Student: The target is the small ribosomal subunit protein uS17 from the Patescibacteria group. The site covers several strands, a nearby loop and the C-terminal tail, and the binder is an antibody Fv.

Target sequence: MKTFTGTVISLASQKTASVEVETSKIHPLYKKIVRRSKKFPCHLEDIKVNLGDKVLIQECRPVSKTKHFKVIEVIKQKEVRHS

Starting design: VH: EVQLVESGGGLVQPGGSLRLSCAASGFYFFPYNMNWVRQAPGKGLEWVGEIDSKEKGYTTHYAESVKGRFTISRDDSKNSLYLQMNSLKTEDTAVYYCARLVGRSVISSGKPVNDDPWGQGTTVTVSS VL: DIVMTQTPLSLSVTPGQPASISCKSSQSLLGSDGDNLLNWVLQKPGQSPQRLIYEASNRSSGVPDRFSGSGSGTDFTLKISRVEAEDVGVYYCMQLGDDITFGQGTKLEIK

This is the structural model for those sequences.
């Protein structure tokens, strides 16, 4: 099952979070790394999330037409570090 | 169950090198920062260093006492954390622990909250 | 580095009596979300460290309710309401506001 990390960017409904996941792809024509982000509507079951939370999402059976992922874990660790 | 298991400790002469490994299981390893902490005989806990997740570029941070001599790395495909120790000194003699130190509650859907796990440690002795 | 100062460094307690351990940080550990980035860790004899308290006051899973943490900012306290024989070991405060540092440890013994 596919698993990604992402950031909660919207909590429009009680059981759905919009999670933004950054991806990188090699462009087939230009052979360059392209950074993209994709928004996944994710199902919330027995888990509470807040805007800006870093979360794990996992592919699941479709909960609706557009919800093919669920939030499985909230990652709350300090991020105050120099790169 | 959540586990961290260190290995690779042993006896080494001053100036020598040693590589420690830490195998993780029972939790999603790749999104978490991971830490090495050591304890010299009869002494308290001393943080050695940290490696960030892939999302943060695998950036490393070290205690001043080991900077330039120790290198932390990880292999997320093997759920493993490593500590390469070079130019070892007698002061590096300690039990070395790996730990996931989130410092907060980890909330996992449909699973019990797990605490910050520590391994059982591996002993490094630097002696002539 | 944030310096963590524990007092006392050693404690000898009659079973059933309370114990209290103080931890002071050189900088505020209050995070931007209002949580204190301060843990209490216990190392029992011959064992690996284990977390007791996170975010200054929350007990980790399986930790008896006779353990309580309090404090905010730079001053923190761990209390054991009634010390039991199984509570022996070394207690450390640990800060996560920057590069991790530990207090010196407080050795708790049964009298």
């Amino acid at each position: 099952m596919k698993t990604f990390t992402g950031t909660v960017i919207s909590l429009a409904s009680q059981k759905t979070a919009s999670v933004e996941v950054e991806t990188s792809k090699i462009h087939p024509l230009y052979k360059k790394i392209v950074r993209r982000s994709k928004k996944f509507p994710c199902h919330l079951e027995d888990i509470k999330v807040n805007l800006g939370d870093k979360v794990l999402i996992q592919e699941c059976r479709p909960v609706s037409k557009t919800k093919h992922f669920k939030v499985i874990e909230v990652i709350k660790q300090k991020e105050v570090r120099h790169s | 169950e959540v586990q961290l298991v260190e290995s690779g400790g042993g006896l080494v002469q001053p100036g020598g090198s040693l590589r420690l490994s830490c195998a993780a299981s029972g939790f999603y390893f790749f999104p978490y920062n991971m830490n090495w902490v050591r304890q010299a005989p009869g002494k308290g806990l001393e943080w050695v260093g940290e490696i960030d997740s892939k999302e943060k570029g695998y950036t490393t941070h070290y205690a001043e006492s080991v900077k330039g001599r120790f290198t932390i790395s990880r292999d997320d495909s093997k759920n493993s954390l490593y500590l390469q120790m070079n130019s070892l000194k007698t002061e590096d003699t300690a039990v070395y622990y790996c730990a996931r130190l989130v410092g907060r509650s980890v909330i996992s859907s449909g699973k019990p909250v797990n605490d910050d796990p520590w391994g059982q440690g591996t002993t490094v002795t630097v002696s002539s | 580095d944030i310096v963590m100062t524990q007092t006392p460094l050693s404690l000898s307690v009659t079973p059933g009596q309370p114990a209290s351990i103080s931890c002071k940080s050189s900088q505020s550990l209050l995070g931007s979300d209002g949580d204190n980035l301060l843990n209490w860790v216990l190392q029992k004899p011959g064992q690996s460290p284990q977390r007791l308290i996170y975010e200054a006051s929350n007990r980790s899973s399986g930790v008896p309710d006779r353990f309580s943490g309090s404090g905010s900012g730079t001053d923190f306290t761990l209390k054991i309401s009634r010390v039991e024989a199984e509570d022996v070991g070394v207690y450390y405060c640990m800060q996560l506001g920057d590069d991790i540092t530990f207090g010196q440890g407080t050795k708790l013994e049964i009298k």

Tutor: Everything said here about binding, outcomes included, comes from computed structures rather than measurements. Numbering is sequential along each chain. Antibody residues are marked heavy or light, and the others belong to the target.

Student: What does heavy S108F do?

Tutor: Heavy Ser108 lies against Glu73 and hydrogen-bonds to it. The mutation is predicted to be damaging. No reliable pose emerges, so blaming the lost hydroxyl or the added bulk is only a guess.

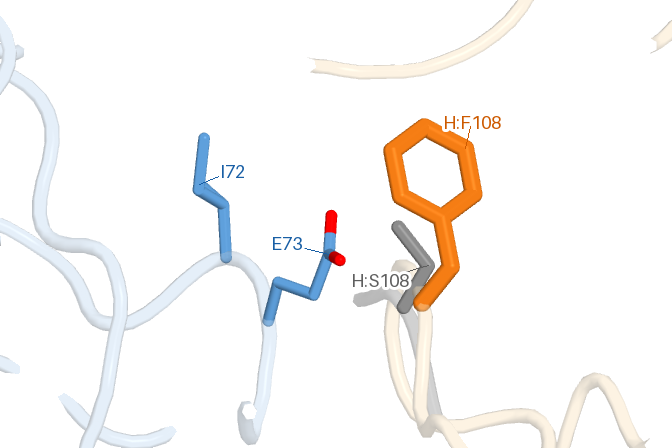
Heavy S108F beside Ile72 and Glu73, with the old side chain gray, the new one orange and target residues blue. Each close-up shows one of several predicted models, with close polar atoms joined by dashes; a bond that most other predictions lack is treated as absent in the text.

Student: And heavy D52R and I107W with light L37Q?

Tutor: Heavy Asp52 and light Leu37 have no lasting contacts, while heavy Ile107 touches Ile47 and pairs backbones with Val74. This variant is predicted to be advantageous and becomes the best design so far. Heavy Arg52 forms a salt bridge with Glu79, replacing that of heavy Lys56, and hydrogen-bonds to His82 and the Val80 backbone. Heavy Trp107 keeps the backbone bond, and light Gln37 grazes Lys78. Arginine's reach and charge plausibly suit the tail, though the three mutations share the credit.

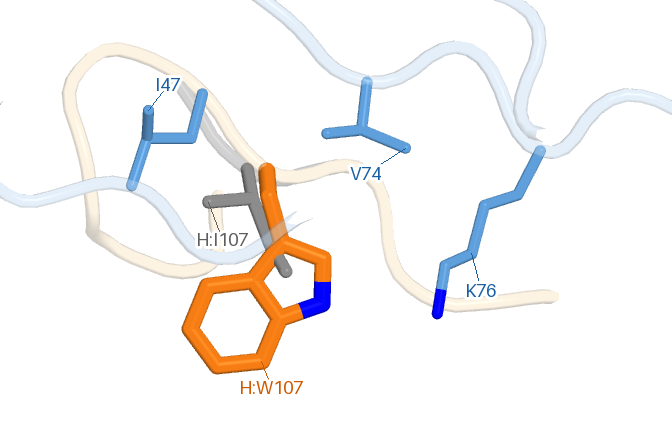
Heavy I107W with Ile47, Val74 and Lys76.

Student: What about heavy P31N?

Tutor: Heavy Pro31 rests on Leu56 and Ile75, and its backbone bonds to Q77's residue, Gln77. Asparagine is predicted to be severely damaging, and its pose is uncertain. Proline may supply both loop rigidity and a nonpolar surface.

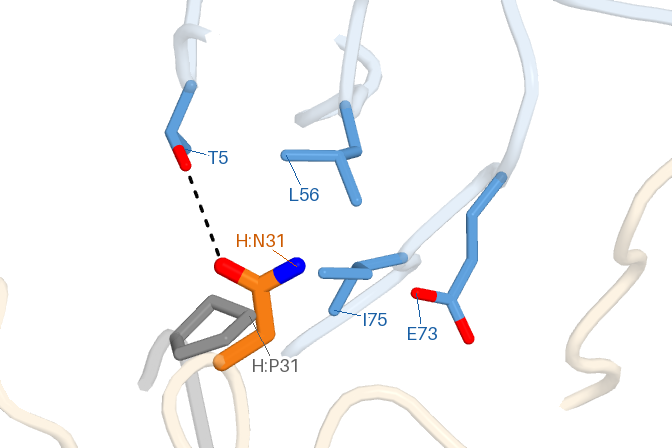
Heavy P31N with Thr5, Leu56, Glu73 and Ile75.

Student: And next door, heavy F30T?

Tutor: Heavy Phe30 covers Thr3, Thr5 and Leu56. The prediction is again severely damaging, with no dependable pose. Threonine is probably too small to span that strand surface.

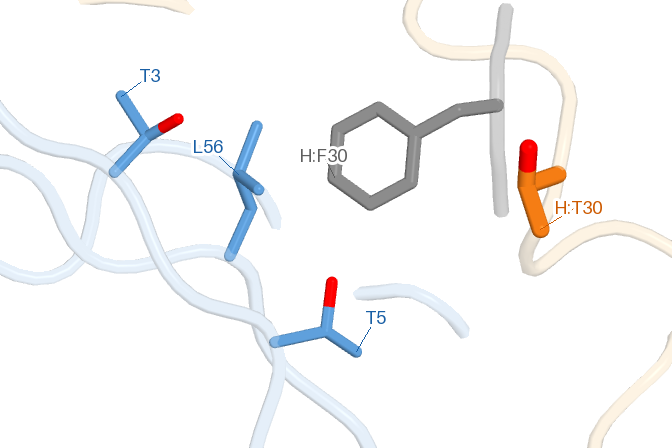
Heavy F30T with Thr3, Thr5 and Leu56.

Student: How does heavy K56F fare with light D99Y?

Tutor: Heavy Lys56 leans on Glu79, and light Asp99 touches and hydrogen-bonds to His82. The pair is predicted to be damaging. Heavy Phe56 still meets Glu79, but light Tyr99 only brushes His82, and three other hydrogen bonds to the tail disappear. The rings may disturb this polar network.

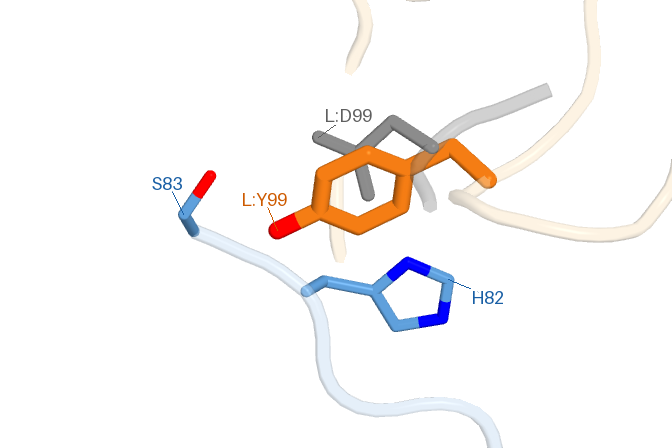
Light D99Y with His82 and Ser83.

Student: What happens with heavy R52E?

Tutor: Heavy Arg52 holds Glu79, Val80 and His82. Reversing its charge is predicted to be severely damaging. The glutamate just grazes Val80, the pose shifts, and neighbouring tail contacts go. Repulsion from Glu79 is a likely cause.

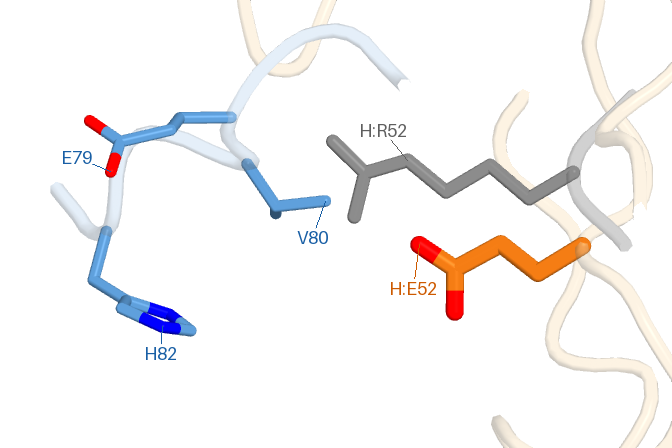
Heavy R52E with Glu79, Val80 and His82.

Student: And light D99K?

Tutor: Light Asp99 has that hydrogen bond to His82. Lysine is predicted to be advantageous and is carried forward. It pairs backbones with Arg81, while light Ile100 gains contact with Val80. Since the new bond uses the main chain, the benefit may come from how the loop settles.

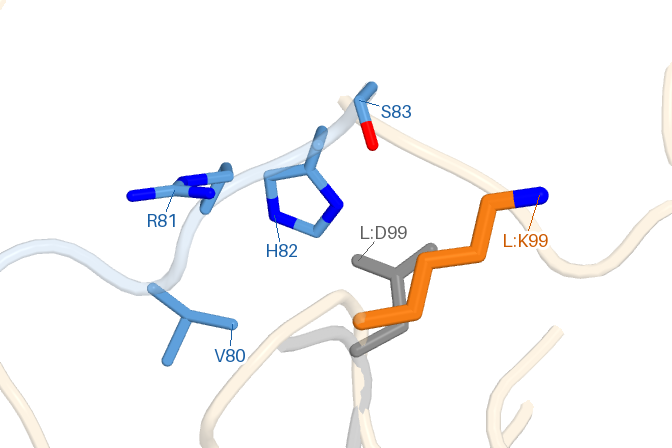
Light D99K with Val80, Arg81, His82 and Ser83.

Student: What of heavy N33R, R52H and K56Y together?

Tutor: Heavy Asn33 bonds to Gln77 and Glu79, heavy Arg52 bonds to Glu79 and Val80, and heavy Lys56 touches Glu79. The combination is predicted to be severely damaging. Heavy Arg33 bonds to the Lys78 backbone instead, heavy His52 has no stable partner, and heavy Tyr56 skims Lys54 and Glu79. Losing the hold on Glu79 probably matters.

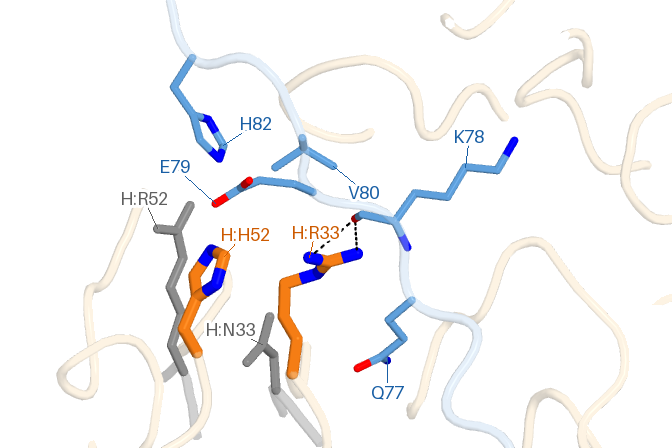
Heavy N33R and R52H with Gln77, Lys78, Glu79, Val80 and His82.

Student: And heavy E50D with S105Y?

Tutor: Heavy Glu50 touches and hydrogen-bonds to His82, and heavy Ser105 hardly reaches Lys76. These mutations are predicted to be damaging. Heavy Asp50 keeps the bond without the packing, heavy Tyr105 remains marginal, and the light chain loses contact with Val80. Despite gains elsewhere, the shorter acid may support the tail less well.

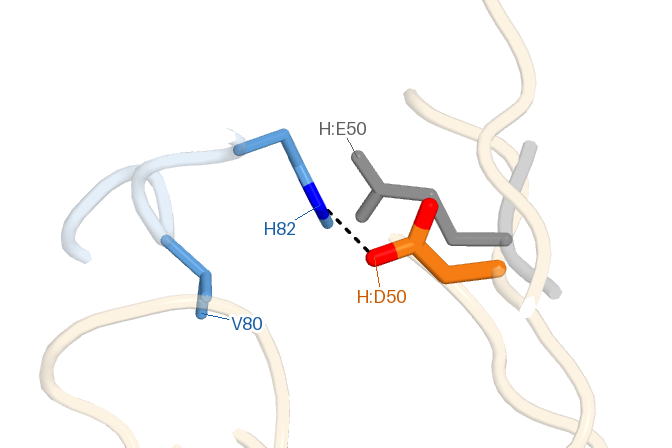
Heavy E50D with Val80 and His82.

Student: Suppose heavy E50D comes with heavy G110R and light I100T?

Tutor: Heavy Glu50 holds His82, heavy Gly110 pairs backbones with Asp46, and light Ile100 rests on Val80. This set is predicted to be severely damaging. All three positions disengage and the pose moves. Glycine's flexibility and isoleucine's nonpolar bulk may both count, but their effects cannot be separated.

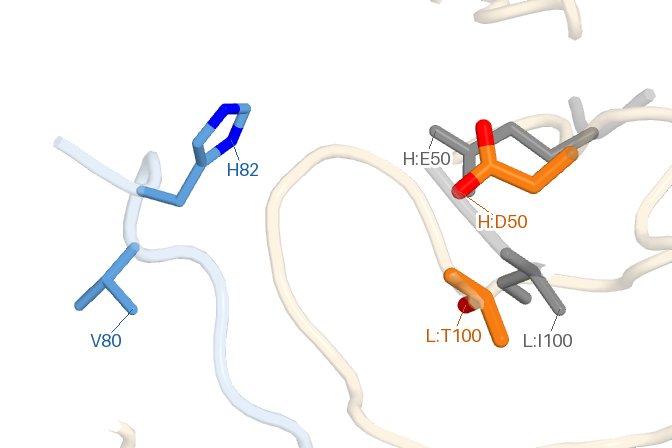
Heavy E50D and light I100T with Val80 and His82.

Student: How about heavy N33S with light K99A?

Tutor: Heavy Asn33 engages Gln77 and Glu79, and light Lys99 bonds to the Arg81 backbone. Shortening both is predicted to be damaging. Their hydrogen bonds survive, but heavy Ser33 no longer packs against Gln77, and heavy Pro31 loses its bond there. A looser fit around Gln77 could contribute.

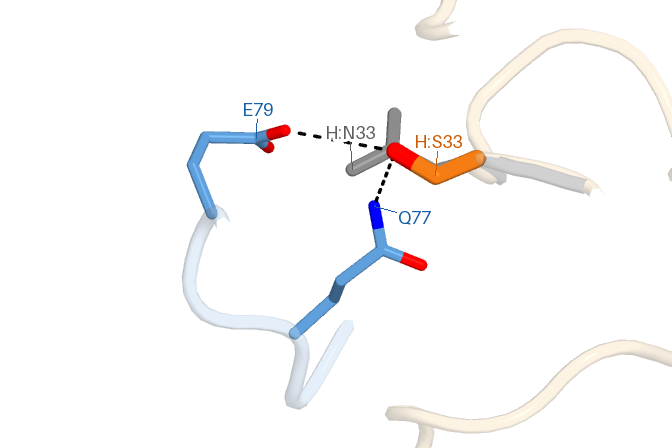
Heavy N33S with Gln77 and Glu79.

Student: And heavy F30Y with W107I?

Tutor: Heavy Phe30 covers Thr3, Thr5 and Leu56, while heavy Trp107 now only skims Ile47, Glu73 and Val74. Predicted to be advantageous, this variant becomes the best design so far. Heavy Tyr30 stays on Thr5 and Leu56 and hydrogen-bonds to Thr3, whereas the restored heavy Ile107 makes only faint contacts. A hydroxyl-bearing ring seems suited to this partly polar patch, though neither mutation is tested alone.

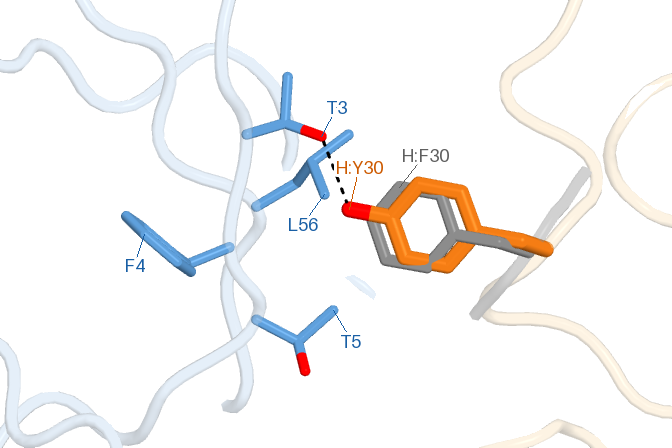
Heavy F30Y with Thr3, Phe4, Thr5 and Leu56.

Student: What does heavy Y32M do?

Tutor: Heavy Tyr32 hydrogen-bonds to Glu73 and lies on Ile75. Methionine is predicted to be severely damaging. It merely brushes Glu73 and Gln77, and contacts with His82 and Asp46 are lost elsewhere. A flexible chain apparently cannot replace the ring and hydroxyl.

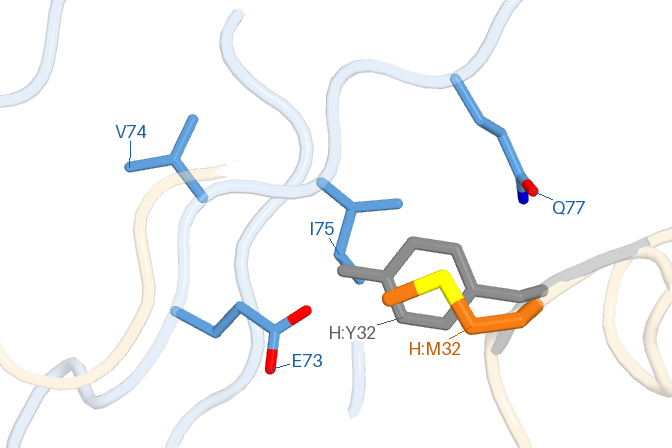
Heavy Y32M with Glu73, Val74, Ile75 and Gln77.

Student: And heavy S108M with light D33T and D98P?

Tutor: Heavy Ser108 now grazes Ile72, light Asp33 forms a salt bridge with Lys78, and light Asp98 touches Arg81 and bonds to Ser83. The variant is predicted to be severely damaging. Heavy Met108 nestles against Ile47, Ile72 and Glu73, but the pose shifts, and the salt bridge and Ser83 bonds vanish. Those polar losses probably outweigh the added packing.

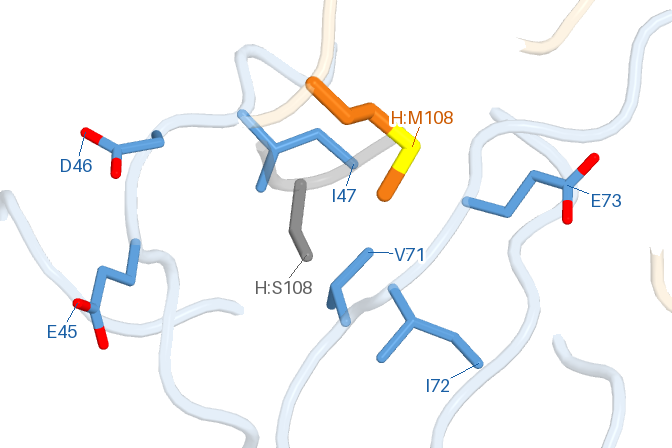
Heavy S108M with nearby residues including Ile47, Ile72 and Glu73.

Student: What about heavy R104Y?

Tutor: Heavy Arg104 lies along Lys76. Tyrosine is predicted to be tolerated, with essentially no change, and is not carried forward. It keeps that packing and adds a backbone bond to Lys76, suggesting that arginine's charge is dispensable.

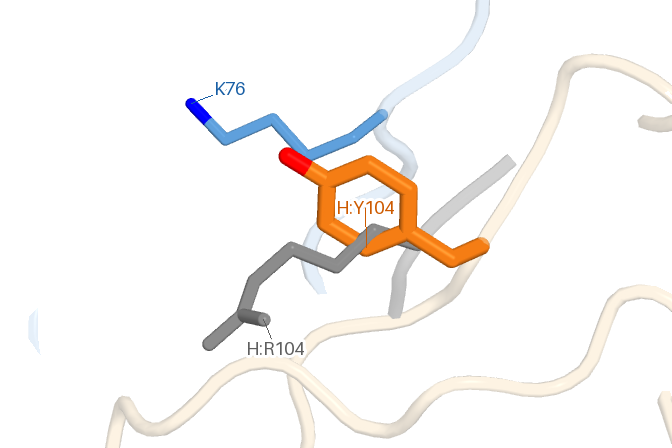
Heavy R104Y with Lys76.

Student: And heavy R104D and V106E with light L96F?

Tutor: Heavy Arg104 touches Lys76, heavy Val106 skims Glu73 and Val74, and light Leu96 rests on Val80. Together the mutations are predicted to be damaging. Heavy Asp104 pairs backbones with Lys76, heavy Glu106 forms a salt bridge to it, and light Phe96 moves to Lys78. These favorable-looking contacts do not explain the result.

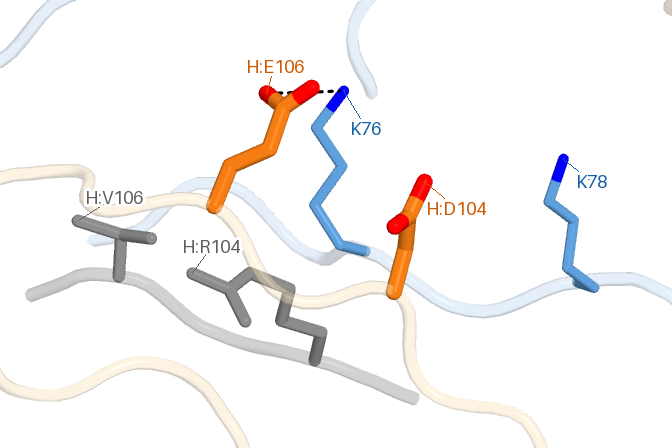
Heavy R104D and V106E with Lys76 and Lys78, the old binder laid onto the new pose.

Student: How do heavy Y30I and R104E fare?

Tutor: Heavy Tyr30 engages Thr3, Thr5 and Leu56, and heavy Arg104 meets Lys76. Replacing both is predicted to be severely damaging. Heavy Glu104 touches Lys76 and Lys78, but heavy Ile30 loses its patch. As with threonine, the missing ring is the likelier cause.

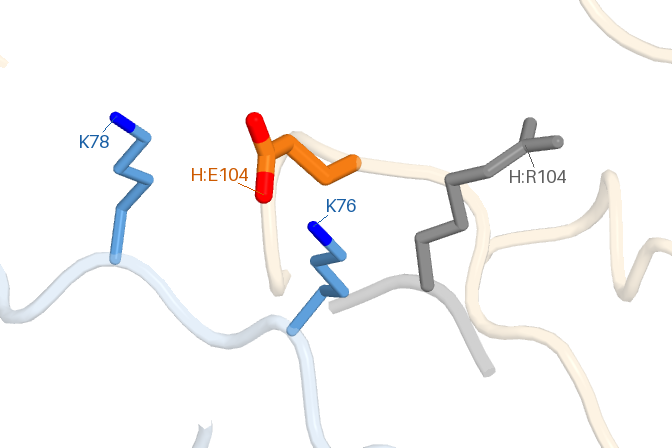
Heavy R104E with Lys76 and Lys78, the old binder laid onto the new pose.

Student: And heavy R52F with S105D?

Tutor: Heavy Arg52 bonds to Glu79 and the Val80 backbone, while heavy Ser105 has no regular partner. This pair is predicted to be severely damaging. Heavy Phe52 lies against Glu79 and His82 without those bonds, and heavy Asp105 stays unengaged. Packing seems a poor substitute for arginine's polar contacts.

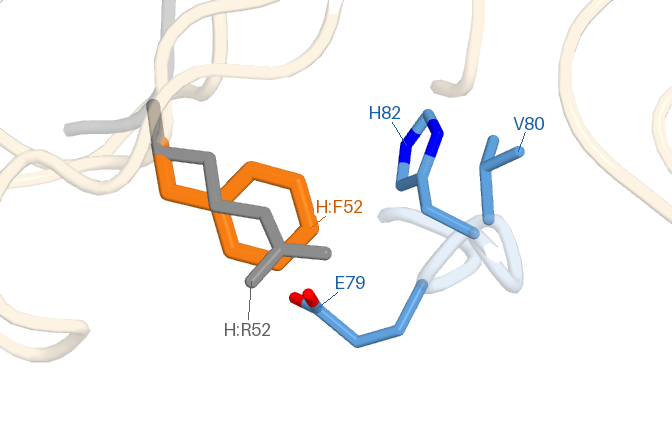
Heavy R52F with Glu79, Val80 and His82.

Student: Which design is best overall?

Tutor: The one carrying heavy F30Y and D52R with light L37Q and D99K. It is predicted to be far better than the start, and its interface is modelled with confidence.

Final design: VH: EVQLVESGGGLVQPGGSLRLSCAASGFYFYPYNMNWVRQAPGKGLEWVGEIRSKEKGYTTHYAESVKGRFTISRDDSKNSLYLQMNSLKTEDTAVYYCARLVGRSVISSGKPVNDDPWGQGTTVTVSS VL: DIVMTQTPLSLSVTPGQPASISCKSSQSLLGSDGDNQLNWVLQKPGQSPQRLIYEASNRSSGVPDRFSGSGSGTDFTLKISRVEAEDVGVYYCMQLGDKITFGQGTKLEIK

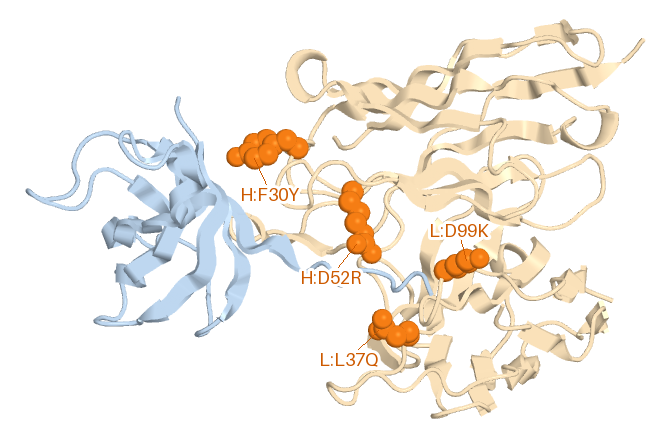
The whole final complex, with the target pale blue, the binder pale orange and side chains that differ from the start as orange spheres.

Student: So what does this target want from a binder?

Tutor: On the strands, the predictions favor an aromatic ring at heavy 30 over Thr3, Thr5 and Leu56, proline at heavy 31, and tyrosine at heavy 32 for Glu73 and Ile75.

Along the tail, they favor heavy Asn33 and Arg52 around Gln77 and Glu79, and heavy Glu50 at His82. Light Lys99 is preferred beside Arg81. With support only from combined mutations, they also favor light Asp33 and Asp98 for Lys78 and Ser83, nonpolar light Leu96 and Ile100 on Val80, and heavy Gly110 by Asp46.

Heavy 104 has some latitude. The predictions argue against phenylalanine at heavy 108, removing the rings at heavy 30 to 32, replacing heavy Arg52, or trading the tail's hydrogen bonds and salt bridges for bulk.